# Side chains at the interface: a minibinder for a phage ABA sandwich domain

The target is a phage ABA sandwich domain-containing protein from Bacillota.

Target sequence: MISVELAKKLAKYLPWEPKVGDLTIICGEDGEEIIEPIIPKHEKEKKIVLSLREMGGLVWLPQLARLLYELKNRTDRGFSLIYDKPSNKWCYRDGTFETCSENSPEDAAAQALLKIFESGEGR

Starting minibinder: NQEEKEKVVYKSRDDMKMFLIIELTLKALKKKPELFNKFSKKEKLEFIKEVMEFLRKKFDTSNLRVQRMLRDYKEVAKKIKSQ

Here is the predicted structure of the unmutated complex.
């Protein structure tokens, strides 16, 4: 599962069309946290969820398939996502840079995607 | 004991999820009402009515956090009616 911190950073760049089964975290004022798939049955519910995401209190947690799909569309070359046994890390590699995570393959992929987004913003 | 009066007890995971969504929606309505320009006046007022009914039905209305939400939603509805 992607870390909440990385998902929050990706929220600045990654558009979201809410659909059934998308994973979210909702954070309350007293430190409550709930992680659940959403079930938006109506267009009105989708609009509410998107508004709450813009406020920062509801965070979409992209799954690995979506992160890889975004990387596929934003890289000119192939890439790999591997588990590197010597370092005990998940590593994204595309020939230009590498991002690694001890936590999850999602975090390695998310770091890579964020790096691509942030390098395009700096210009 | 003010912290104990503000601590919400959730009967279920679904109730906790709905409470947190309702609380975040209130913050958004107060701080960035323009996010809800996609909704008509009638839709907003009906949503607020449903939210306040849910809070009263599912939660302890002596809880200070719940009381504050009910008060603030009422104030938001009053502002919407006057527009």
């Amino acid at each position: 599962m992607i870390s909440v911190e990385l998902a929050k950073k990706l929220a600045k760049y990654l558009p979201w069309e809410p659909k059934v089964g998308d994973l979210t975290i909702i954070c309350g004022e007293d430190g409550e946290e709930i992680i659940e798939p959403i079930i938006p049955k109506h267009e009105k519910e989708k609009k509410i969820v998107l508004s709450l995401r813009e406020m920062g209190g509801l965070v979409w947690l992209p799954q690995l398939a979506r992160l890889l799909y975004e990387l596929k569309n934003r890289t000119d070359r192939g890439f790999s996502l591997i588990y590197d046994k010597p370092s005990n890390k998940w590593c994204y590699r595309d020939g230009t840079f590498e991002t690694c995570s001890e936590n999850s393959p999602e975090d390695a992929a998310a770091q890579a995607l964020l790096k691509i987004f942030e390098s395009g913003e700096g210009r | 004991n003010q912290e104990e009066k503000e601590k919400v007890v959730y009967k279920s995971r679904d109730d906790m999820k709905m409470f947190l969504i309702i609380e975040l929606t209130l913050k958004a309505l107060k701080k960035k009402p323009e996010l809800f320009n996609k909704f008509s006046k009638k839709e907003k007022l009906e949503f607020i009515k449903e939210v306040m009914e849910f809070l009263r039905k599912k939660f302890d209305t002596s809880n200070l956090r719940v009381q504050r939400m009910l008060r603030d939603y009422k104030e938001v509805a009053k502002k919407i009616k006057s527009q």

All structures and outcomes here come from computed predictions of the interface, and none from measurement.

## The binder's second and third helices

Swapping in L24Y is predicted to leave the starting design a weaker binder. L24, on helix 2, rests against the target's L52 and G57, while the tyrosine candidate cannot be placed reliably. A larger ring with a polar tip probably fits this spot poorly. The start remains the parent, the best design so far and the basis of the next candidate.

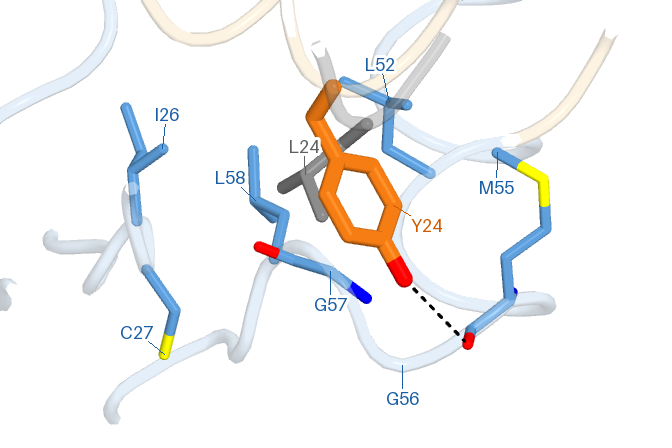
L24Y beside target L52, M55 and G57, with the old side chain gray, the new one orange and target residues blue. Throughout, dashed lines are the polar contacts of just the one model drawn; some don't hold up in repeat predictions, and the text doesn't count them.

Owing to K17H, the modelled complex strengthens greatly. On helix 2, lysine touches only the target's E36, whereas histidine lies against both E36 and I34. Binder L20 also shifts from target I26 to I34, and binder K38 gains hydrogen bonds to target S51 and the K47 backbone, though a few other contacts lapse. A compact ring may cover this partly hydrophobic strand better than a flexible, charged chain. This candidate becomes the parent.

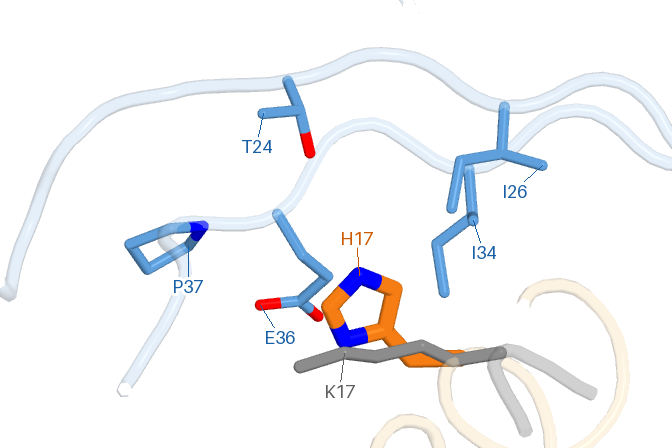
K17H near target T24, I34 and E36.

Against the parent, the F47I candidate loses heavily on predicted affinity. From helix 3, isoleucine keeps phenylalanine's contact with target I48 and adds K44. Farther away, however, binder Y10 and R13 lose hydrogen bonds to the target's strand. The aromatic ring may help seat the whole binder.

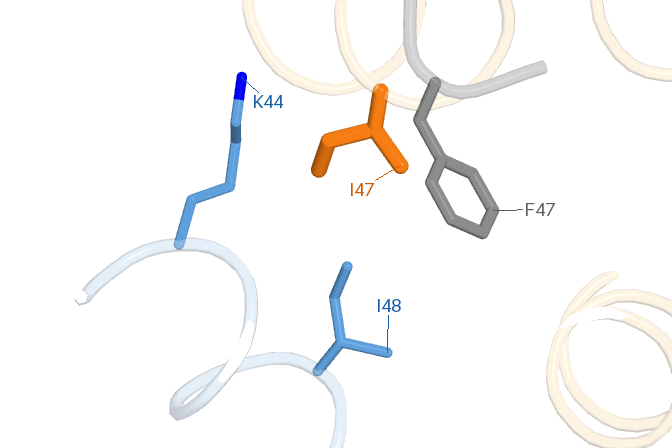
F47I beside target K44 and I48.

With H17A applied, binding is predicted to be reduced. Alanine still touches target I34 and E36, but binder L20 slips back from target I34 to I26, and binder D14 approaches the like-charged target E36. Histidine's advantage therefore seems to involve the ring itself, beyond the removal of lysine. H17 stays.

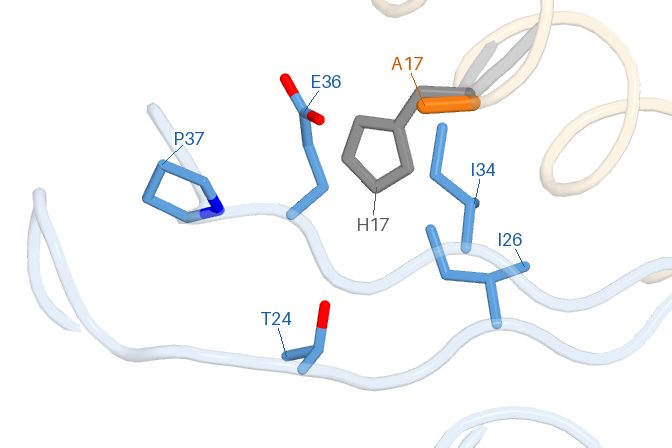
H17A with target I26, I34 and E36.

Swapping in K27W is expected to make a far weaker binder. In the parent, this helix 2 lysine leans on target M55; with tryptophan, no dependable arrangement of the complex emerges. Methionine often welcomes aromatic neighbours, but there may be room here only for a slender chain.

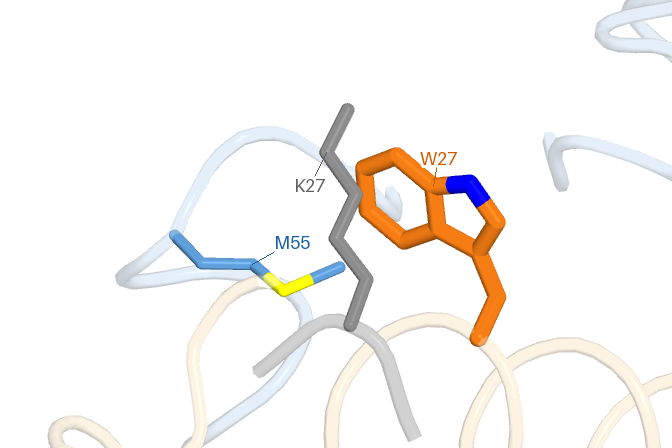
K27W next to target M55.

## Around the target's helix

Owing to F36M, the predicted complex weakens sharply. F36 sits in the binder loop after helix 2 and lies against target S51. The methionine candidate's position on the target is uncertain, so its contacts offer no explanation. Perhaps the rigid ring holds the loop in shape.

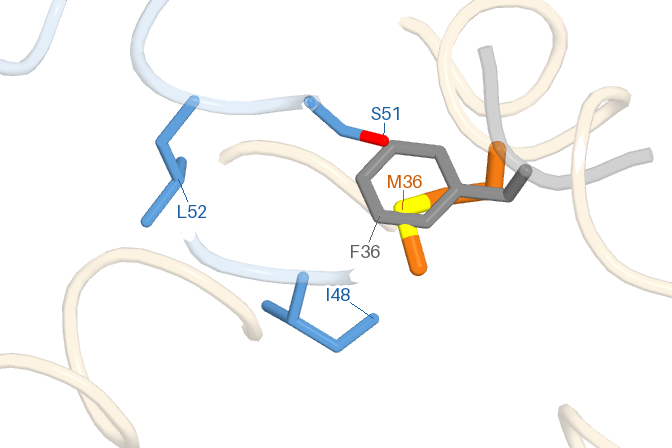
F36M among target I48, S51 and L52.

Against the parent, A28I falls far behind on computed affinity. The small helix 2 alanine meets target M55, and the isoleucine version finds no convincing fit. A branched side chain probably crowds a place where the proteins approach closely.

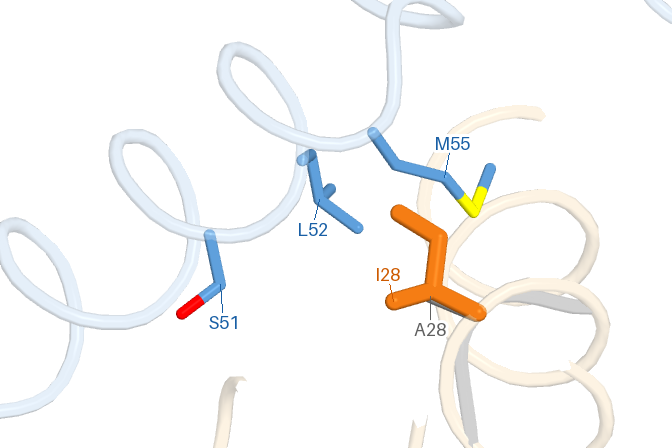
A28I laid onto the parent's pose, near target S51, L52 and M55.

With L35R applied, modelled binding is greatly reduced. This loop leucine covers target E54 and M55 while its backbone hydrogen-bonds to S51. Arginine could in principle pair with that glutamate, but the prediction settles on no trustworthy complex. Nonpolar packing seems more useful here than charge.

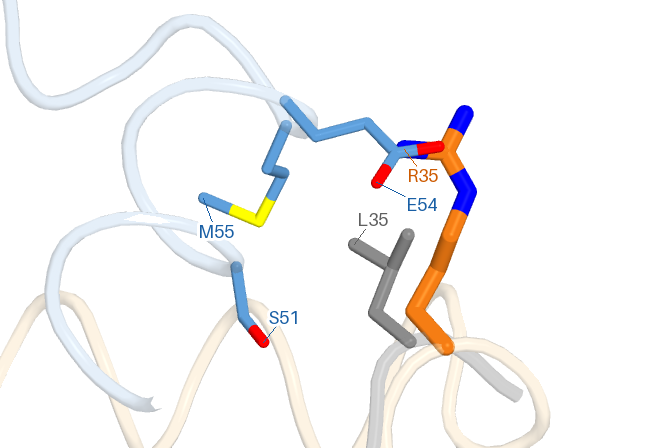
L35R overlaid on the parent's pose, with target S51, E54 and M55.

## The binder's fourth and third helices

Swapping in R65L leaves a much weaker binder in the prediction. From helix 4, R65 forms salt bridges with target D30 and E32. The leucine candidate has no clear binding geometry, plausibly because a hydrocarbon cannot partner either acid.

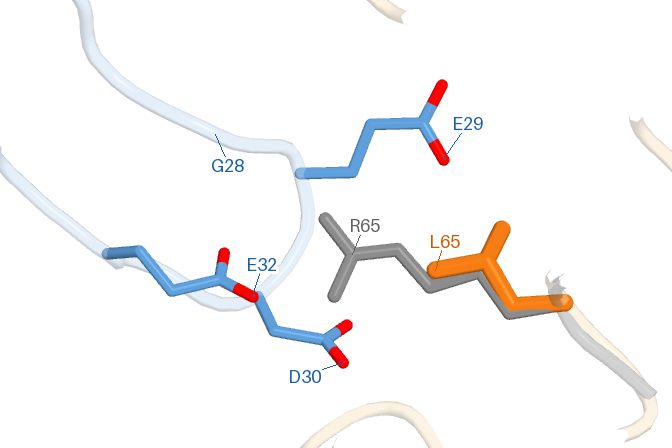
R65L placed on the parent's pose, near target E29, D30 and E32.

Owing to V51H, the computed complex strengthens. Valine, on helix 3, has no consistent contact with the target, and histidine only grazes its I48. Elsewhere, binder L20 regains target I26 and the backbone of binder K38 hydrogen-bonds to target K47, although binder D14 nears target E36. The local contact explains little, so the benefit may be indirect. V51H joins K17H in the parent.

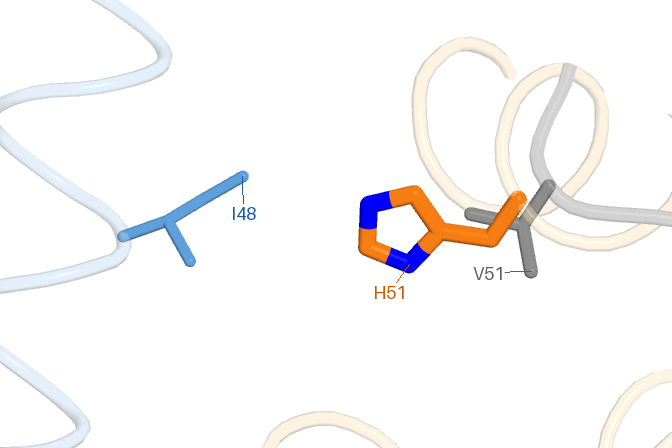
V51H beside target I48.

## The target's acidic loop and adjoining strand

Against this parent, the E23D candidate loses by a wide margin on predicted affinity. Despite their shared charge, E23 on helix 2 nestles against target E29 and hydrogen-bonds to its backbone. Aspartate, one carbon shorter, makes no lasting contact, and binder R65 loses its packing against target D30. Since the charge is unchanged, reach is the likely issue.

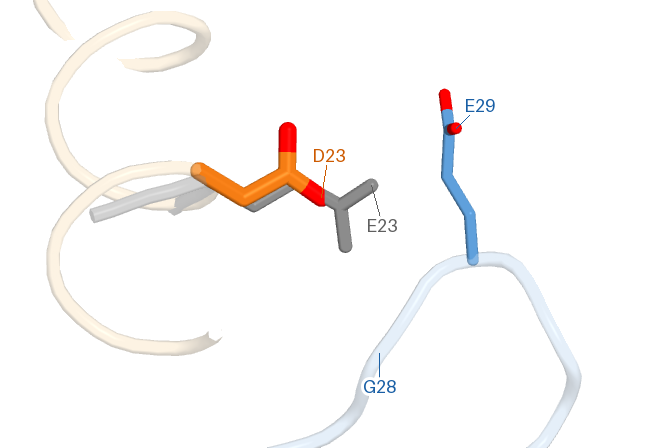
E23D near target G28 and E29.

With Y10R applied, binding is expected to be reduced. Y10, in the loop before helix 2, both lies against and hydrogen-bonds to target E32. Arginine fails to engage it despite the complementary charge. Binder R13 and M16 also lose packing along that strand, which a new salt bridge from binder E46 to target K44 apparently cannot offset.

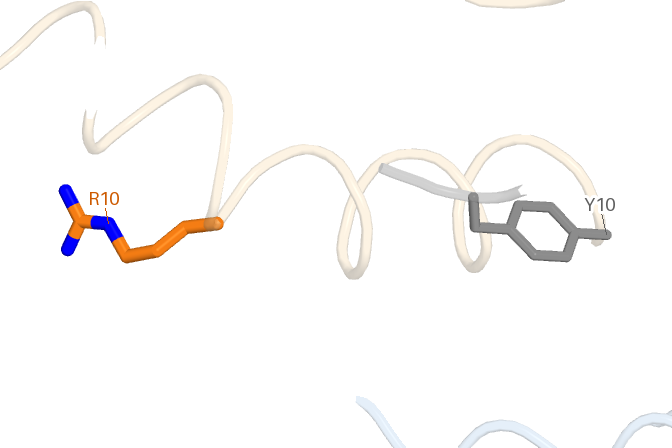
Y10R, with the parent laid onto the candidate's pose.

## Charged residues around the interface

Swapping in K38Q should, by prediction, leave an about equally good binder. Like the loop lysine, glutamine rests on target K47 and hydrogen-bonds to S51. The backbone-mediated hydrogen bonds with target K47 disappear, as does its salt bridge with binder E43. Positive charge thus looks dispensable at this position, but the tie leaves K38 in the parent.

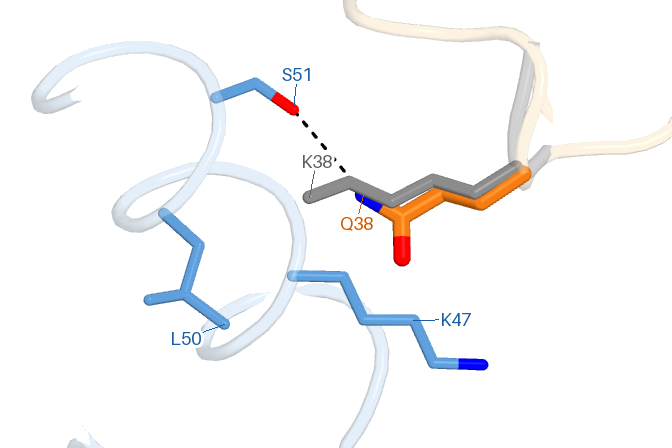
K38Q with target K47, L50 and S51.

Owing to K38L, the modelled complex weakens severely. Leucine only brushes target K47 and keeps none of lysine's hydrogen bonds. Binder E43 again loses its salt bridge, but that was tolerated with glutamine. The likelier cause is the loss of what lysine and glutamine share: close packing on target K47 and a polar tip for S51.

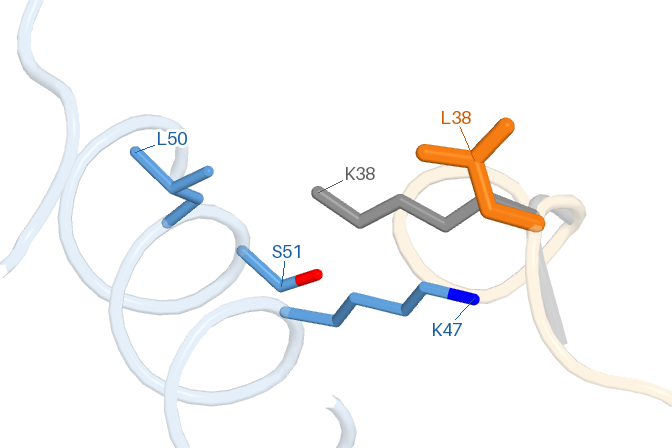
K38L with target K47, L50 and S51.

Against the parent, the R65A candidate loses badly on computed affinity. Alanine gives up the salt bridges to target D30 and E32, and binder Y10 and R13 lose their hydrogen bonds to the neighbouring strand. With both leucine and alanine faring so poorly, arginine's long, charged side chain appears to anchor this region.

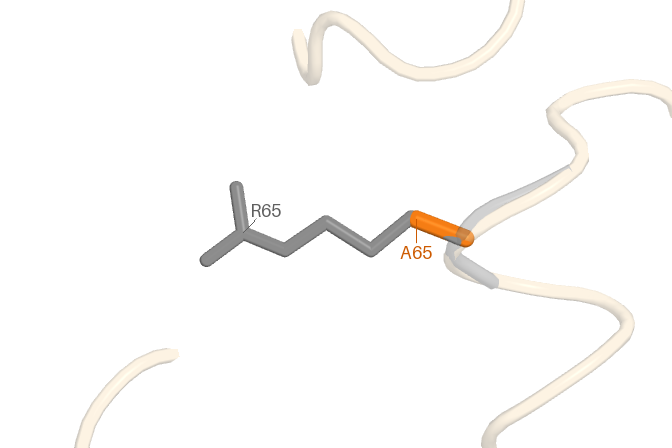
R65A, with the parent overlaid on the candidate's pose.

With D14K applied, predicted binding is enhanced. D14, on helix 2, holds a negative charge close to target E36. Lysine only skims target E36 and I39, while binder L20 trades target I34 for G28. No new salt bridge appears, so relief of repulsion is the more plausible reason. This replacement is kept.

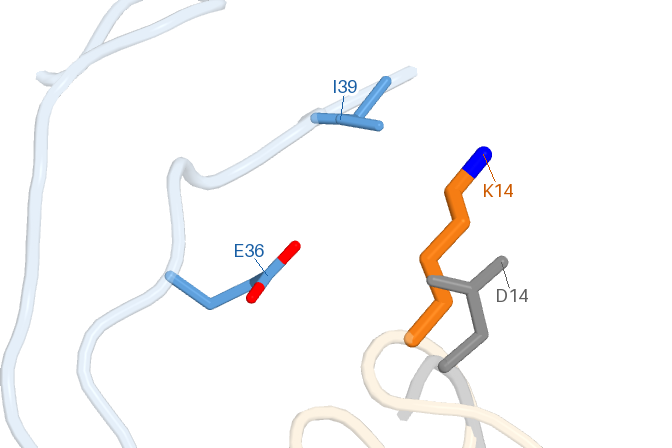
D14K near target E36 and I39.

## The interface as a whole

The best design combines D14K, K17H and V51H. Its interface is modelled with confidence, and it ranks far above the start in predicted binding.

Final sequence: NQEEKEKVVYKSRKDMHMFLIIELTLKALKKKPELFNKFSKKEKLEFIKEHMEFLRKKFDTSNLRVQRMLRDYKEVAKKIKSQ

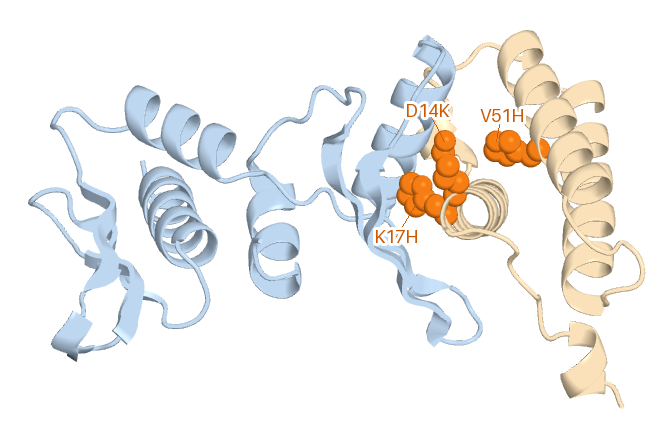
The final complex, with the target pale blue, the binder pale orange and the side chains that differ from the start as orange spheres.

Along the target's strands and acidic loop, the predictions favor a binder with histidine at 17, which in the final model touches target I34, E36 and I38 and hydrogen-bonds to T24. They also favor tyrosine at binder position 10, glutamate's reach at 23, arginine at 65 and lysine over an acid at 14.

On the side of the target's helix, they favor hydrophobic packing from binder L24, L35, F36 and F47, a small residue at 28 and a slender one at 27. Position 38 does best with a long hydrogen-bond donor, either lysine or glutamine, and 51 with histidine over valine. The predictions argue against extra bulk at 24, 27 or 28, nonpolar replacements at 38 or 65, removing the rings at 17, 36 or 47, and putting arginine at 10 or 35 merely because a target acid lies nearby.